User: The surface this nanobody covers is a helical patch of acidic and hydrophobic side chains on the PucR C-terminal helix-turn-helix domain-containing protein from Selenomonas ruminantium.

Target: MSLGRFHHPENGITCYEDLGVLKLLSHIRIEELDDFVQETLGPLVAYDDANKTDYLRTLEIYFQENESLPKAAERMFIHANTLRNRLKKIQDVLGVDLNRADRRVRFYVACQALRIIQHP

Starting nanobody: QVQLQESGGGLVQPGGSLRLSCAASGSISNINTMGWYRQVPGKERELVATITSDGLTDFADSARGRFTISRGNAKNTVYLQMNNLKPEDTAVYYCWSLYRYGPLRVTWGQGTQVTVSS

Folding the sequences together gives this model.
């Protein structure tokens, strides 16, 4: 059983307690959130649209599963090796090394900002 | 909603230059990022350059140093200046835009052919 938080309260935990980053981001002007999302994720969004891939969704699920390859792959109904290859491709598209913590945090925060923009 | 029209493609010799233009029309207040992708037949469409409404730019490694991207005063036209062109730059160049707020919807132009050949 995966422990979903914001929109998947499988263990009954409330949204605000688990969404400290989202609470902080909700106080930022939507224009600033949009600029950050555009700069950080825009290339991946355009890549997915042009090449009919779902790499943005892959990245979102990966972070929702706490960067667990097995759990994210299971949730996506794909083999772990397939997910590993997608993450490598995502890094190439974004020009980033996701082994660096500061980069993972940036992209994690961008995914959270995107959730706020899409559900204002 | 937003329509994009490219221009400026053509045939050029190696080492030459071209300037591509992309004009956005329609609901242009809804877009933030604009930019260029390119596609060689049979290959994936790949990033060339991007520019946000605030003027932040980014480039693929293959373009950095040779290409520049700029945005017109009204922010509805984007230019790609391509210098020192090489045969491997031959592709269809597509303008694209990304909507701000709500769904991240992408709009593409029809494409303009750039051919670098001696």
């Amino acid at each position: 059983m995966s422990l979903g938080r914001f929109h998947h309260p499988e263990n009954g935990i409330t949204c605000y307690e688990d969404l400290g980053v989202l609470k902080l981001l909700s106080h930022i002007r939507i224009e600033e959130l949009d600029d950050f999302v555009q700069e950080t994720l825009g290339p991946l969004v355009a890549y997915d649209d042009a090449n009919k891939t779902d790499y943005l969704r892959t990245l979102e699920i990966y972070f929702q599963e706490n960067e667990s390859l097995p759990k994210a792959a299971e949730r996506m109904f794909i083999h772990a090796n397939t997910l590993r290859n997608r993450l490598k491709k995502i890094q190439d598209v974004l020009g980033v090394d996701l082994n660096r913590a500061d980069r993972r945090v940036r992209f994690y925060v961008a995914c959270q900002a995107l959730r706020i923009i899409q559900h204002p | 909603q937003v329509q994009l029209q490219e221009s400026g493609g053509g045939l050029v010799q190696p080492g030459g230059s071209l300037r591509l233009s992309c004009a956005a029309s329609g609901s242009i207040s809804n877009i933030n990022t604009m930019g260029w992708y390119r596609q060689v037949p049979g290959k994936e469409r790949e990033l060339v350059a991007t520019i946000t409404s605030d003027g932040l730019t980014d480039f693929a490694d293959s373009a950095r140093g040779r290409f520049t991207i700029s945005r017109g005063n009204a922010k509805n036209t984007v230019y790609l200046q391509m210098n020192n062109l090489k045969p491997e730059d031959t592709a269809v160049y597509y303008c694209w835009s990304l909507y701000r707020y709500g769904p991240l919807r992408v709009t593409w132009g029809q494409g303009t052919q750039v051919t670098v050949s001696s």

How should I read the results?

Advisor: Every structure and binding outcome here is predicted, not measured. Numbering runs sequentially along each chain, without an antibody scheme. Substitutions are always in the binder, and each round builds on, and is compared with, the best design so far.

User: Binder Tyr101, in CDR3, rests against target Ile30, Glu31 and Asp34, and its backbone hydrogen-bonds to Asp34. Briefly: Y101G and predicted binding?

Advisor: Impairs it. Glycine only grazes Asp34, and binder Asn32 loses its bond to that residue. The ring probably steadies this edge of the interface.

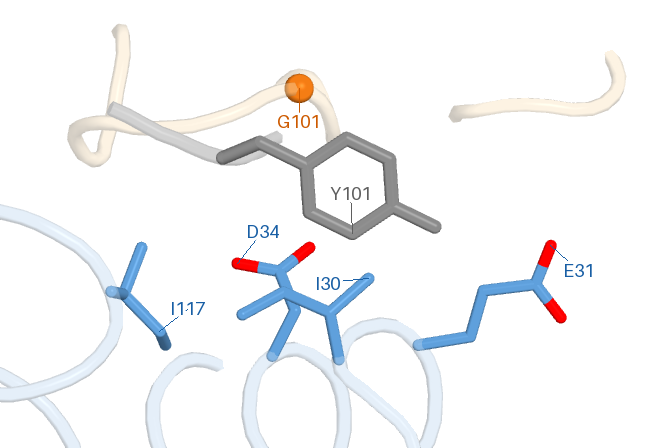
Y101G beside target Ile30, Glu31 and Asp34, with the old side chain gray, the new one orange and target residues blue. These views use one predicted model apiece and draw its polar contacts as dashes; the text goes by what most predictions agree on, which may be fewer bonds.

User: Is L56R/Y101G predicted to be better, worse or the same? Binder Leu56, in CDR2, only brushes target Glu39.

Advisor: About the same, so the start stays. Arg56 forms a salt bridge with Glu39, though it also nears target Arg106, and Gly101 keeps the backbone bond to Asp34. Since Y101G alone hurts, arginine appears to compensate.

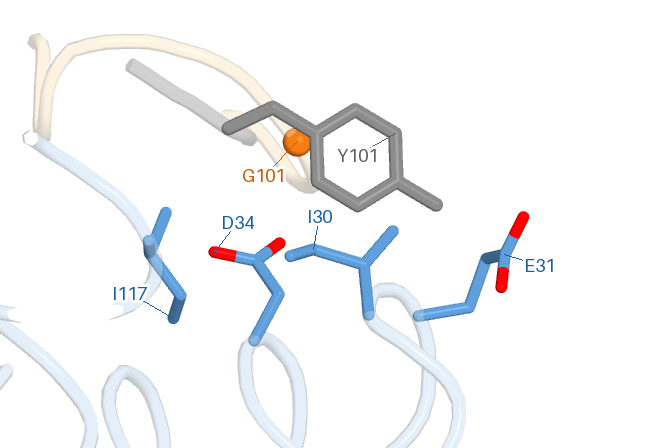
Y101G near target Ile30, Glu31 and Asp34.

User: After Y101A, which trims that ring to a methyl group, is the binder expected to attach better?

Advisor: No, less well. Ala101 has no lasting contact, and binder Thr33 loses its hydrogen bond to target Gln38. A methyl seems too short to replace the ring.

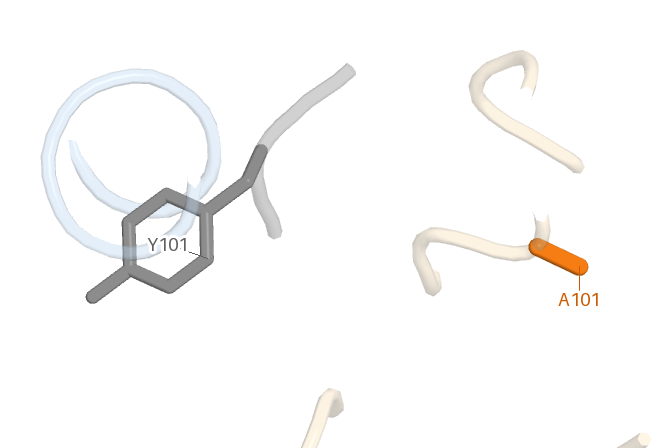
Y101A, with the old binder laid onto the new pose and no target residue close enough to draw.

User: Binder Val106, in CDR3, lies against target Val45 and Asp49. What does Y101H/V106L do to predicted binding?

Advisor: Impairs it. His101 makes no stable contact, while Leu106 meets Ala46 and Asp49. A smaller, more polar ring may not suffice, but either substitution could be responsible.

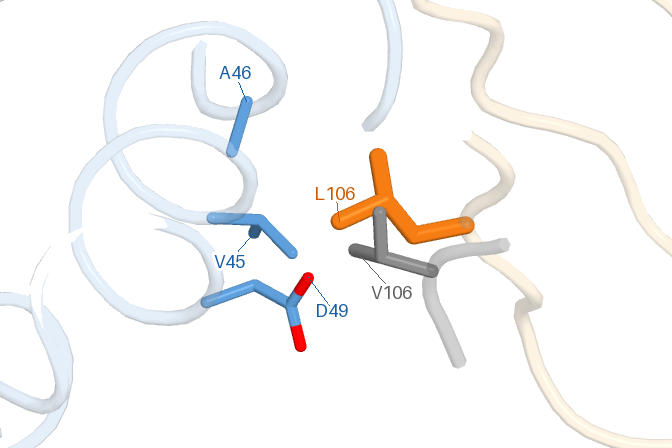
V106L beside target Val45, Ala46 and Asp49.

User: Binder Trp96, at the base of CDR3, touches target Ala46. How does W96F/Y101K compare in the predictions?

Advisor: Worse. Phe96 still touches Ala46, but Lys101 finds no steady partner despite the acidic patch. Opposite charge apparently cannot replace the tyrosine's packing, though this pair doesn't isolate it.

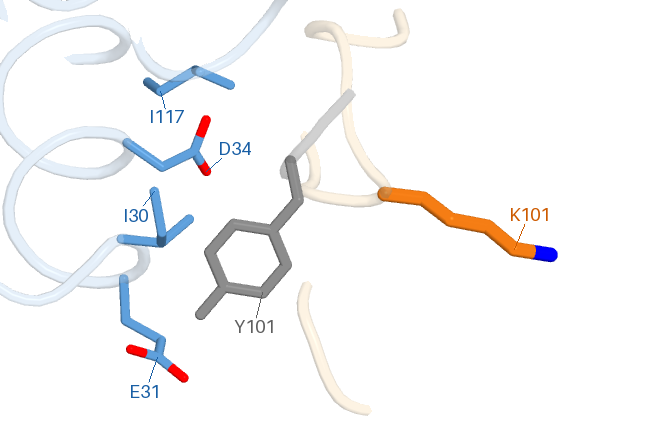
Y101K near target Ile30, Glu31 and Asp34.

User: Binder Thr33, in CDR1, hydrogen-bonds to target Gln38, Thr57 has no steady contact, and Gly102 skims target Ile117 and Gln118. Is T33L/T57K/G102R expected to attach better?

Advisor: Yes, and it becomes the best design so far. Leu33 packs against Gln38 and Gly42, with a backbone bond to Gln38. Lys57 remains unengaged, Arg102 grazes Asp34, and binder Pro103 gains target Val37, Gln38 and Leu114. Added packing and positive charge plausibly suit this acidic helix, but the credit cannot be divided.

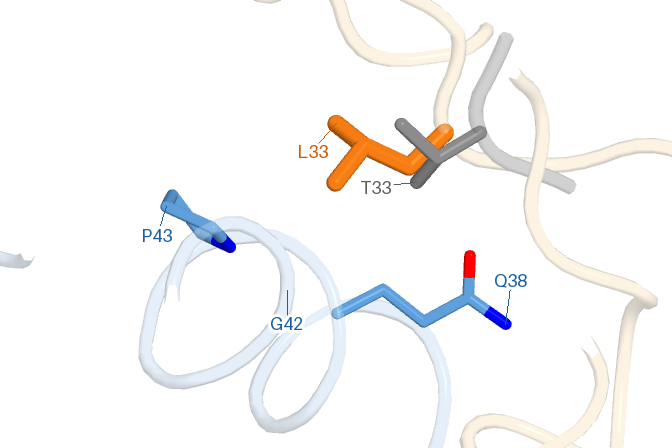
T33L beside target Gln38, Gly42 and Pro43.

User: L33Y/Y101G replaces that leucine on target Gln38 and Gly42, along with the tyrosine. Predicted effect?

Advisor: Impairs it greatly. Tyr33 shifts to Glu39, Gly42 and Pro43, losing the Gln38 bond, and Gly101 disengages. The bulkier residue at 33 may compound the missing ring.

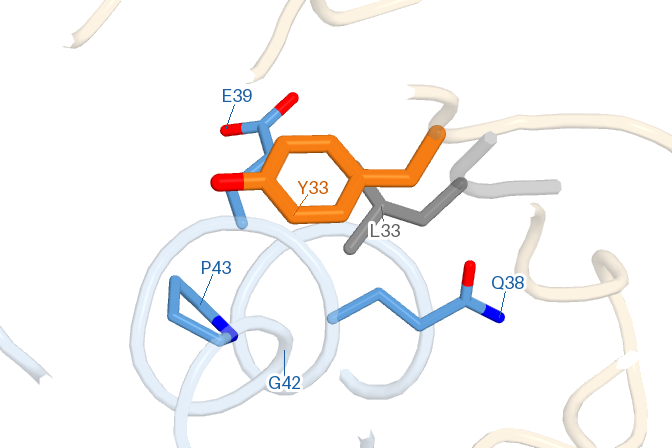
L33Y among target Gln38, Glu39, Gly42 and Pro43.

User: Binder Asn32 hydrogen-bonds to target Asp34 and Asp35 and leans on Gln38, while Asp54 has no steady contact. Is N32Y/D54G/Y101D predicted better, worse or the same?

Advisor: Far worse. No reliable pose emerges, so new contacts cannot be read. Losing the asparagine's bonds while bringing aspartate toward an acidic patch is a plausible cause.

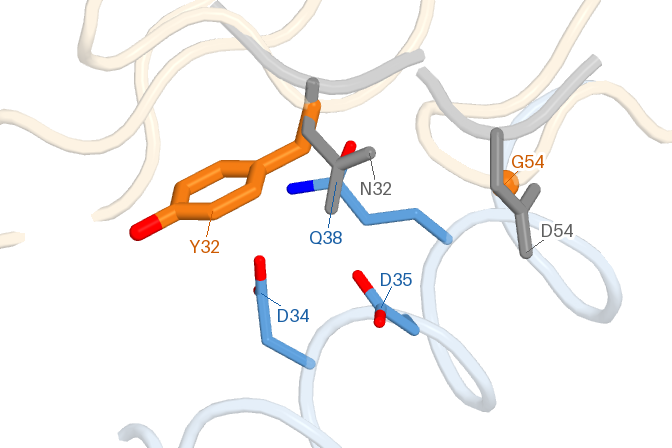
N32Y/D54G laid onto the earlier design's pose, near target Asp34, Asp35 and Gln38.

User: Binder Leu104 sits against target Val45 and Leu114, and Val106 now against Asp49. Should L104F/V106T attach better, by prediction?

Advisor: No, less well. Thr106 adds a hydrogen bond to Asp49, but Phe104 loses Val45, and binder Asn32 loses Asp34 and Gln38. The ring may fit this hydrophobic spot less neatly than leucine.

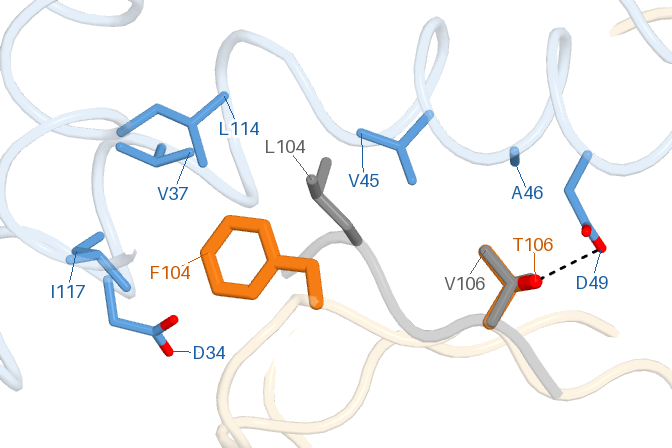
L104F/V106T near target Val45, Ala46, Asp49 and Leu114.

User: At the same two positions, L104F/V106K and predicted binding?

Advisor: Impairs it. The binder adopts a different pose, with Phe104 on target Ile117 and Lys106 at Gln118 and His119 instead of pairing with Asp49. Both variants share phenylalanine, which casts suspicion on it without isolating it.

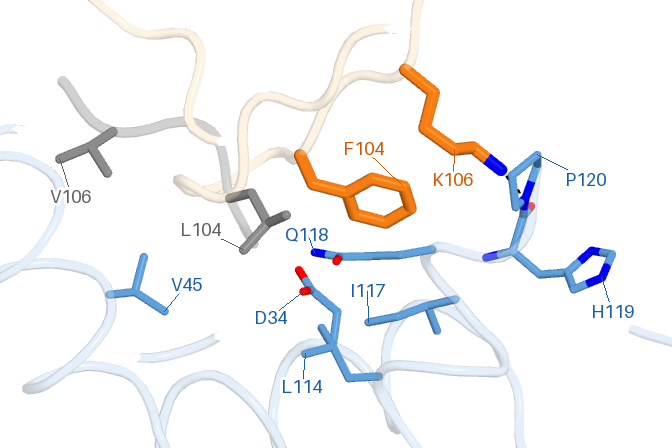
L104F/V106K near target Ile117, Gln118 and His119.

User: Binder Leu56 now rests on target Glu39, and Asp58 has no lasting contact. Where do the predictions place L56R/D58N?

Advisor: Better, making it the best design so far. Arg56 keeps the packing and adds a salt bridge to Glu39, while Asn58 brushes Pro43. Both make CDR2 more positive, which likely suits the acidic surface and agrees with arginine's earlier compensation.

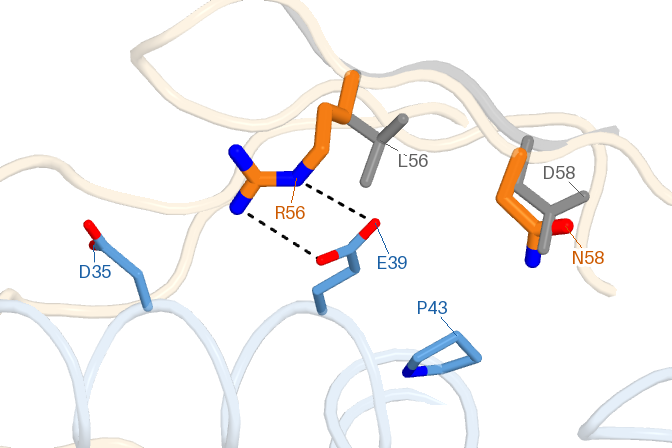
L56R/D58N beside target Asp35, Glu39 and Pro43.

User: With binder Asn58 brushing target Pro43, Trp96 on Ala46 and Val106 on Asp49, is N58L/W96F/V106H expected to attach better?

Advisor: No, less well. Leu58 packs against Pro43, Phe96 keeps Ala46, and His106 hydrogen-bonds to Asp49. However, binder Tyr37 loses target Tyr47, and Leu104 loses Leu114. Those losses may outweigh the gains, with no single culprit evident.

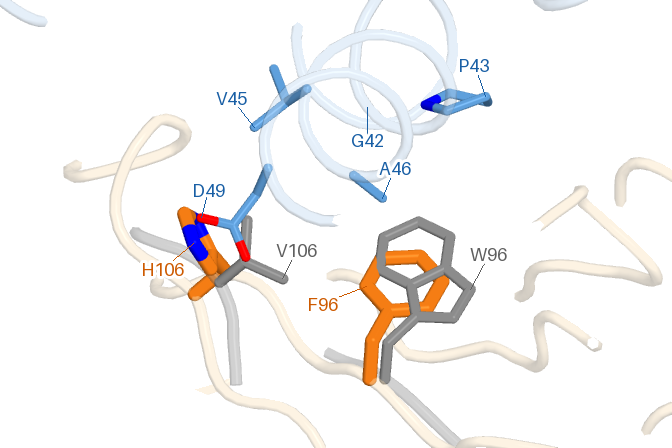
W96F/V106H near target Pro43, Ala46 and Asp49.

User: W96G removes the side chain touching target Ala46. What is the predicted effect?

Advisor: Improves it, and the substitution is kept. Gly96 has no steady contact, but binder Thr52 gains target Gln38, and Asp54 meets Asp35 despite their like charges. Removing bulk may let the binder settle differently, though other contacts are lost and the gain isn't clearly explained.

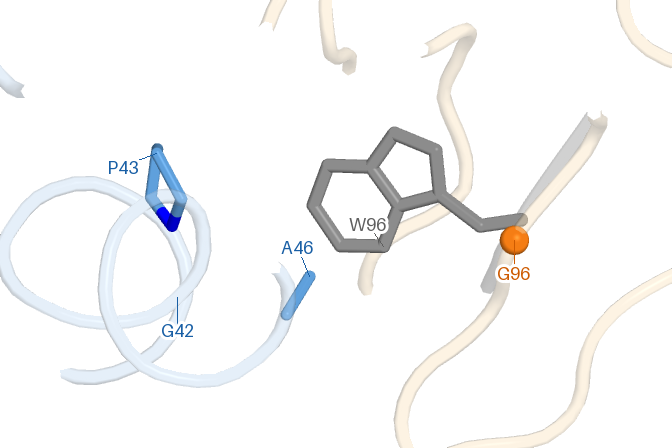
W96G near target Gly42, Pro43 and Ala46.

User: Binder Lys57 grazes target Glu39, and Pro103 lies on Val37 and Leu114. Is K57E/P103V computed to be better, worse or the same?

Advisor: About the same, so neither is kept. Val103 holds the same partners, Glu57 has none, and binder Arg100 gains a salt bridge to target Asp35. Valine seems an adequate hydrophobic substitute, and charge at 57 may matter little.

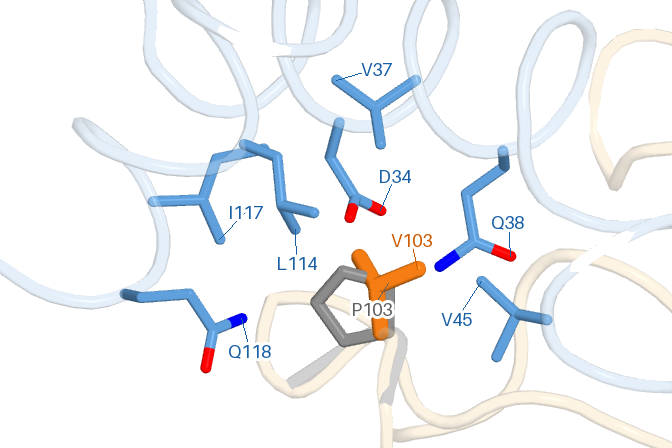
P103V beside target Val37 and Leu114.

User: Y101A/P103G trims the side chains on target Ile30, Glu31 and Asp34, and on Val37 and Leu114. Is attachment predicted to improve?

Advisor: No, it is far weaker. Ala101 scarcely reaches Asp34, Gly103 disengages, and the pose shifts, breaking binder Glu44's salt bridge to target Lys89. CDR3 probably loses two supports at once.

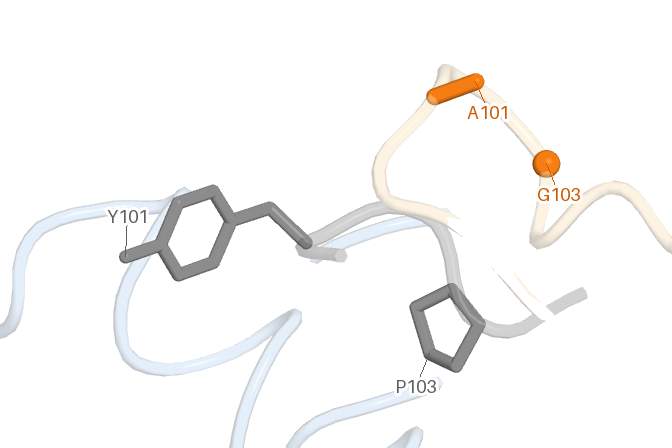
Y101A/P103G, with the old binder laid onto the new pose and no target residue close enough to draw.

User: Y101M offers a flexible chain to the tyrosine's partners, target Ile30, Glu31 and Asp34. Predicted binding?

Advisor: It is impaired. Met101 keeps all those contacts, including the backbone bond, and binder Asn58 slips off target Pro43. The contacts hardly explain the drop; perhaps a rigid, flat ring fits better.

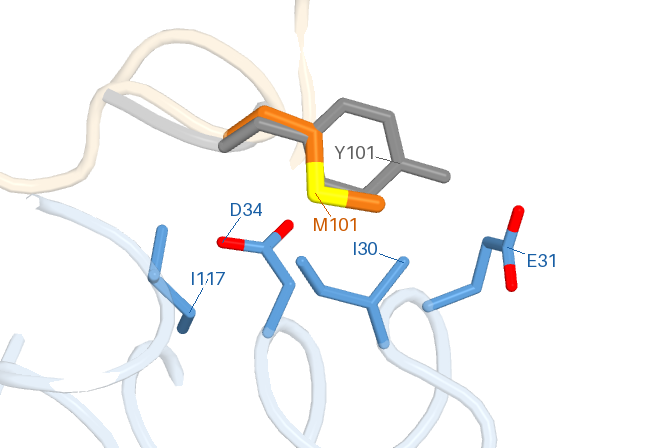
Y101M beside target Ile30, Glu31 and Asp34.

User: Which design is best overall?

Advisor: The one carrying T33L/L56R/T57K/D58N/W96G/G102R. It is predicted to bind far better than the start, with a confidently modelled interface.

Its sequence: QVQLQESGGGLVQPGGSLRLSCAASGSISNINLMGWYRQVPGKERELVATITSDGRKNFADSARGRFTISRGNAKNTVYLQMNNLKPEDTAVYYCGSLYRYRPLRVTWGQGTQVTVSS

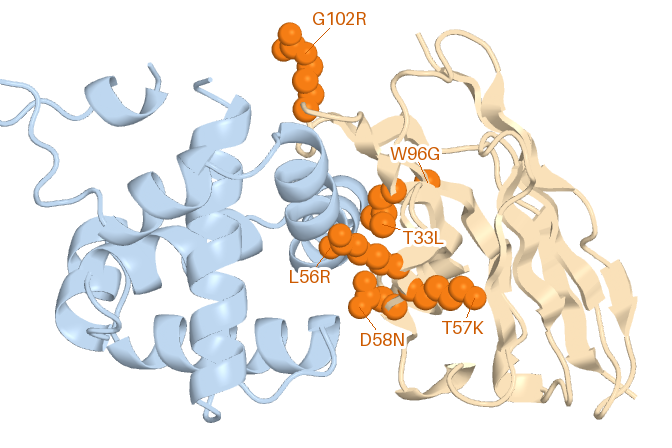
The whole final complex, with the target pale blue, the binder pale orange and side chains that differ from the start as orange spheres.

User: What does this target want from a binder?

Advisor: The predictions favor tyrosine at binder position 101, covering target Ile30, Glu31 and Asp34, with Asn32 bonding to Asp34 and Asp35. They favor compact hydrophobic side chains along the helices: Leu33 on target Gln38 and Gly42, proline or valine at 103 on Val37 and Leu114, Leu104 on Val45, and Val106 beside Asp49. In CDR2, the favored pair is Arg56, bridging to target Glu32 and Glu39, and neutral Asn58. At 96, glycine beats tryptophan.

Binder Tyr37, Glu44, Arg45 and Trp108, never varied, hold the other end around target Ala46, Ala50, Asn51 and Lys89.

The predictions argue against replacing Tyr101 and, less certainly because those substitutions come in combinations, against aromatic rings at 32, 33 or 104, glycine at 103, and added negative charge facing the acidic patch.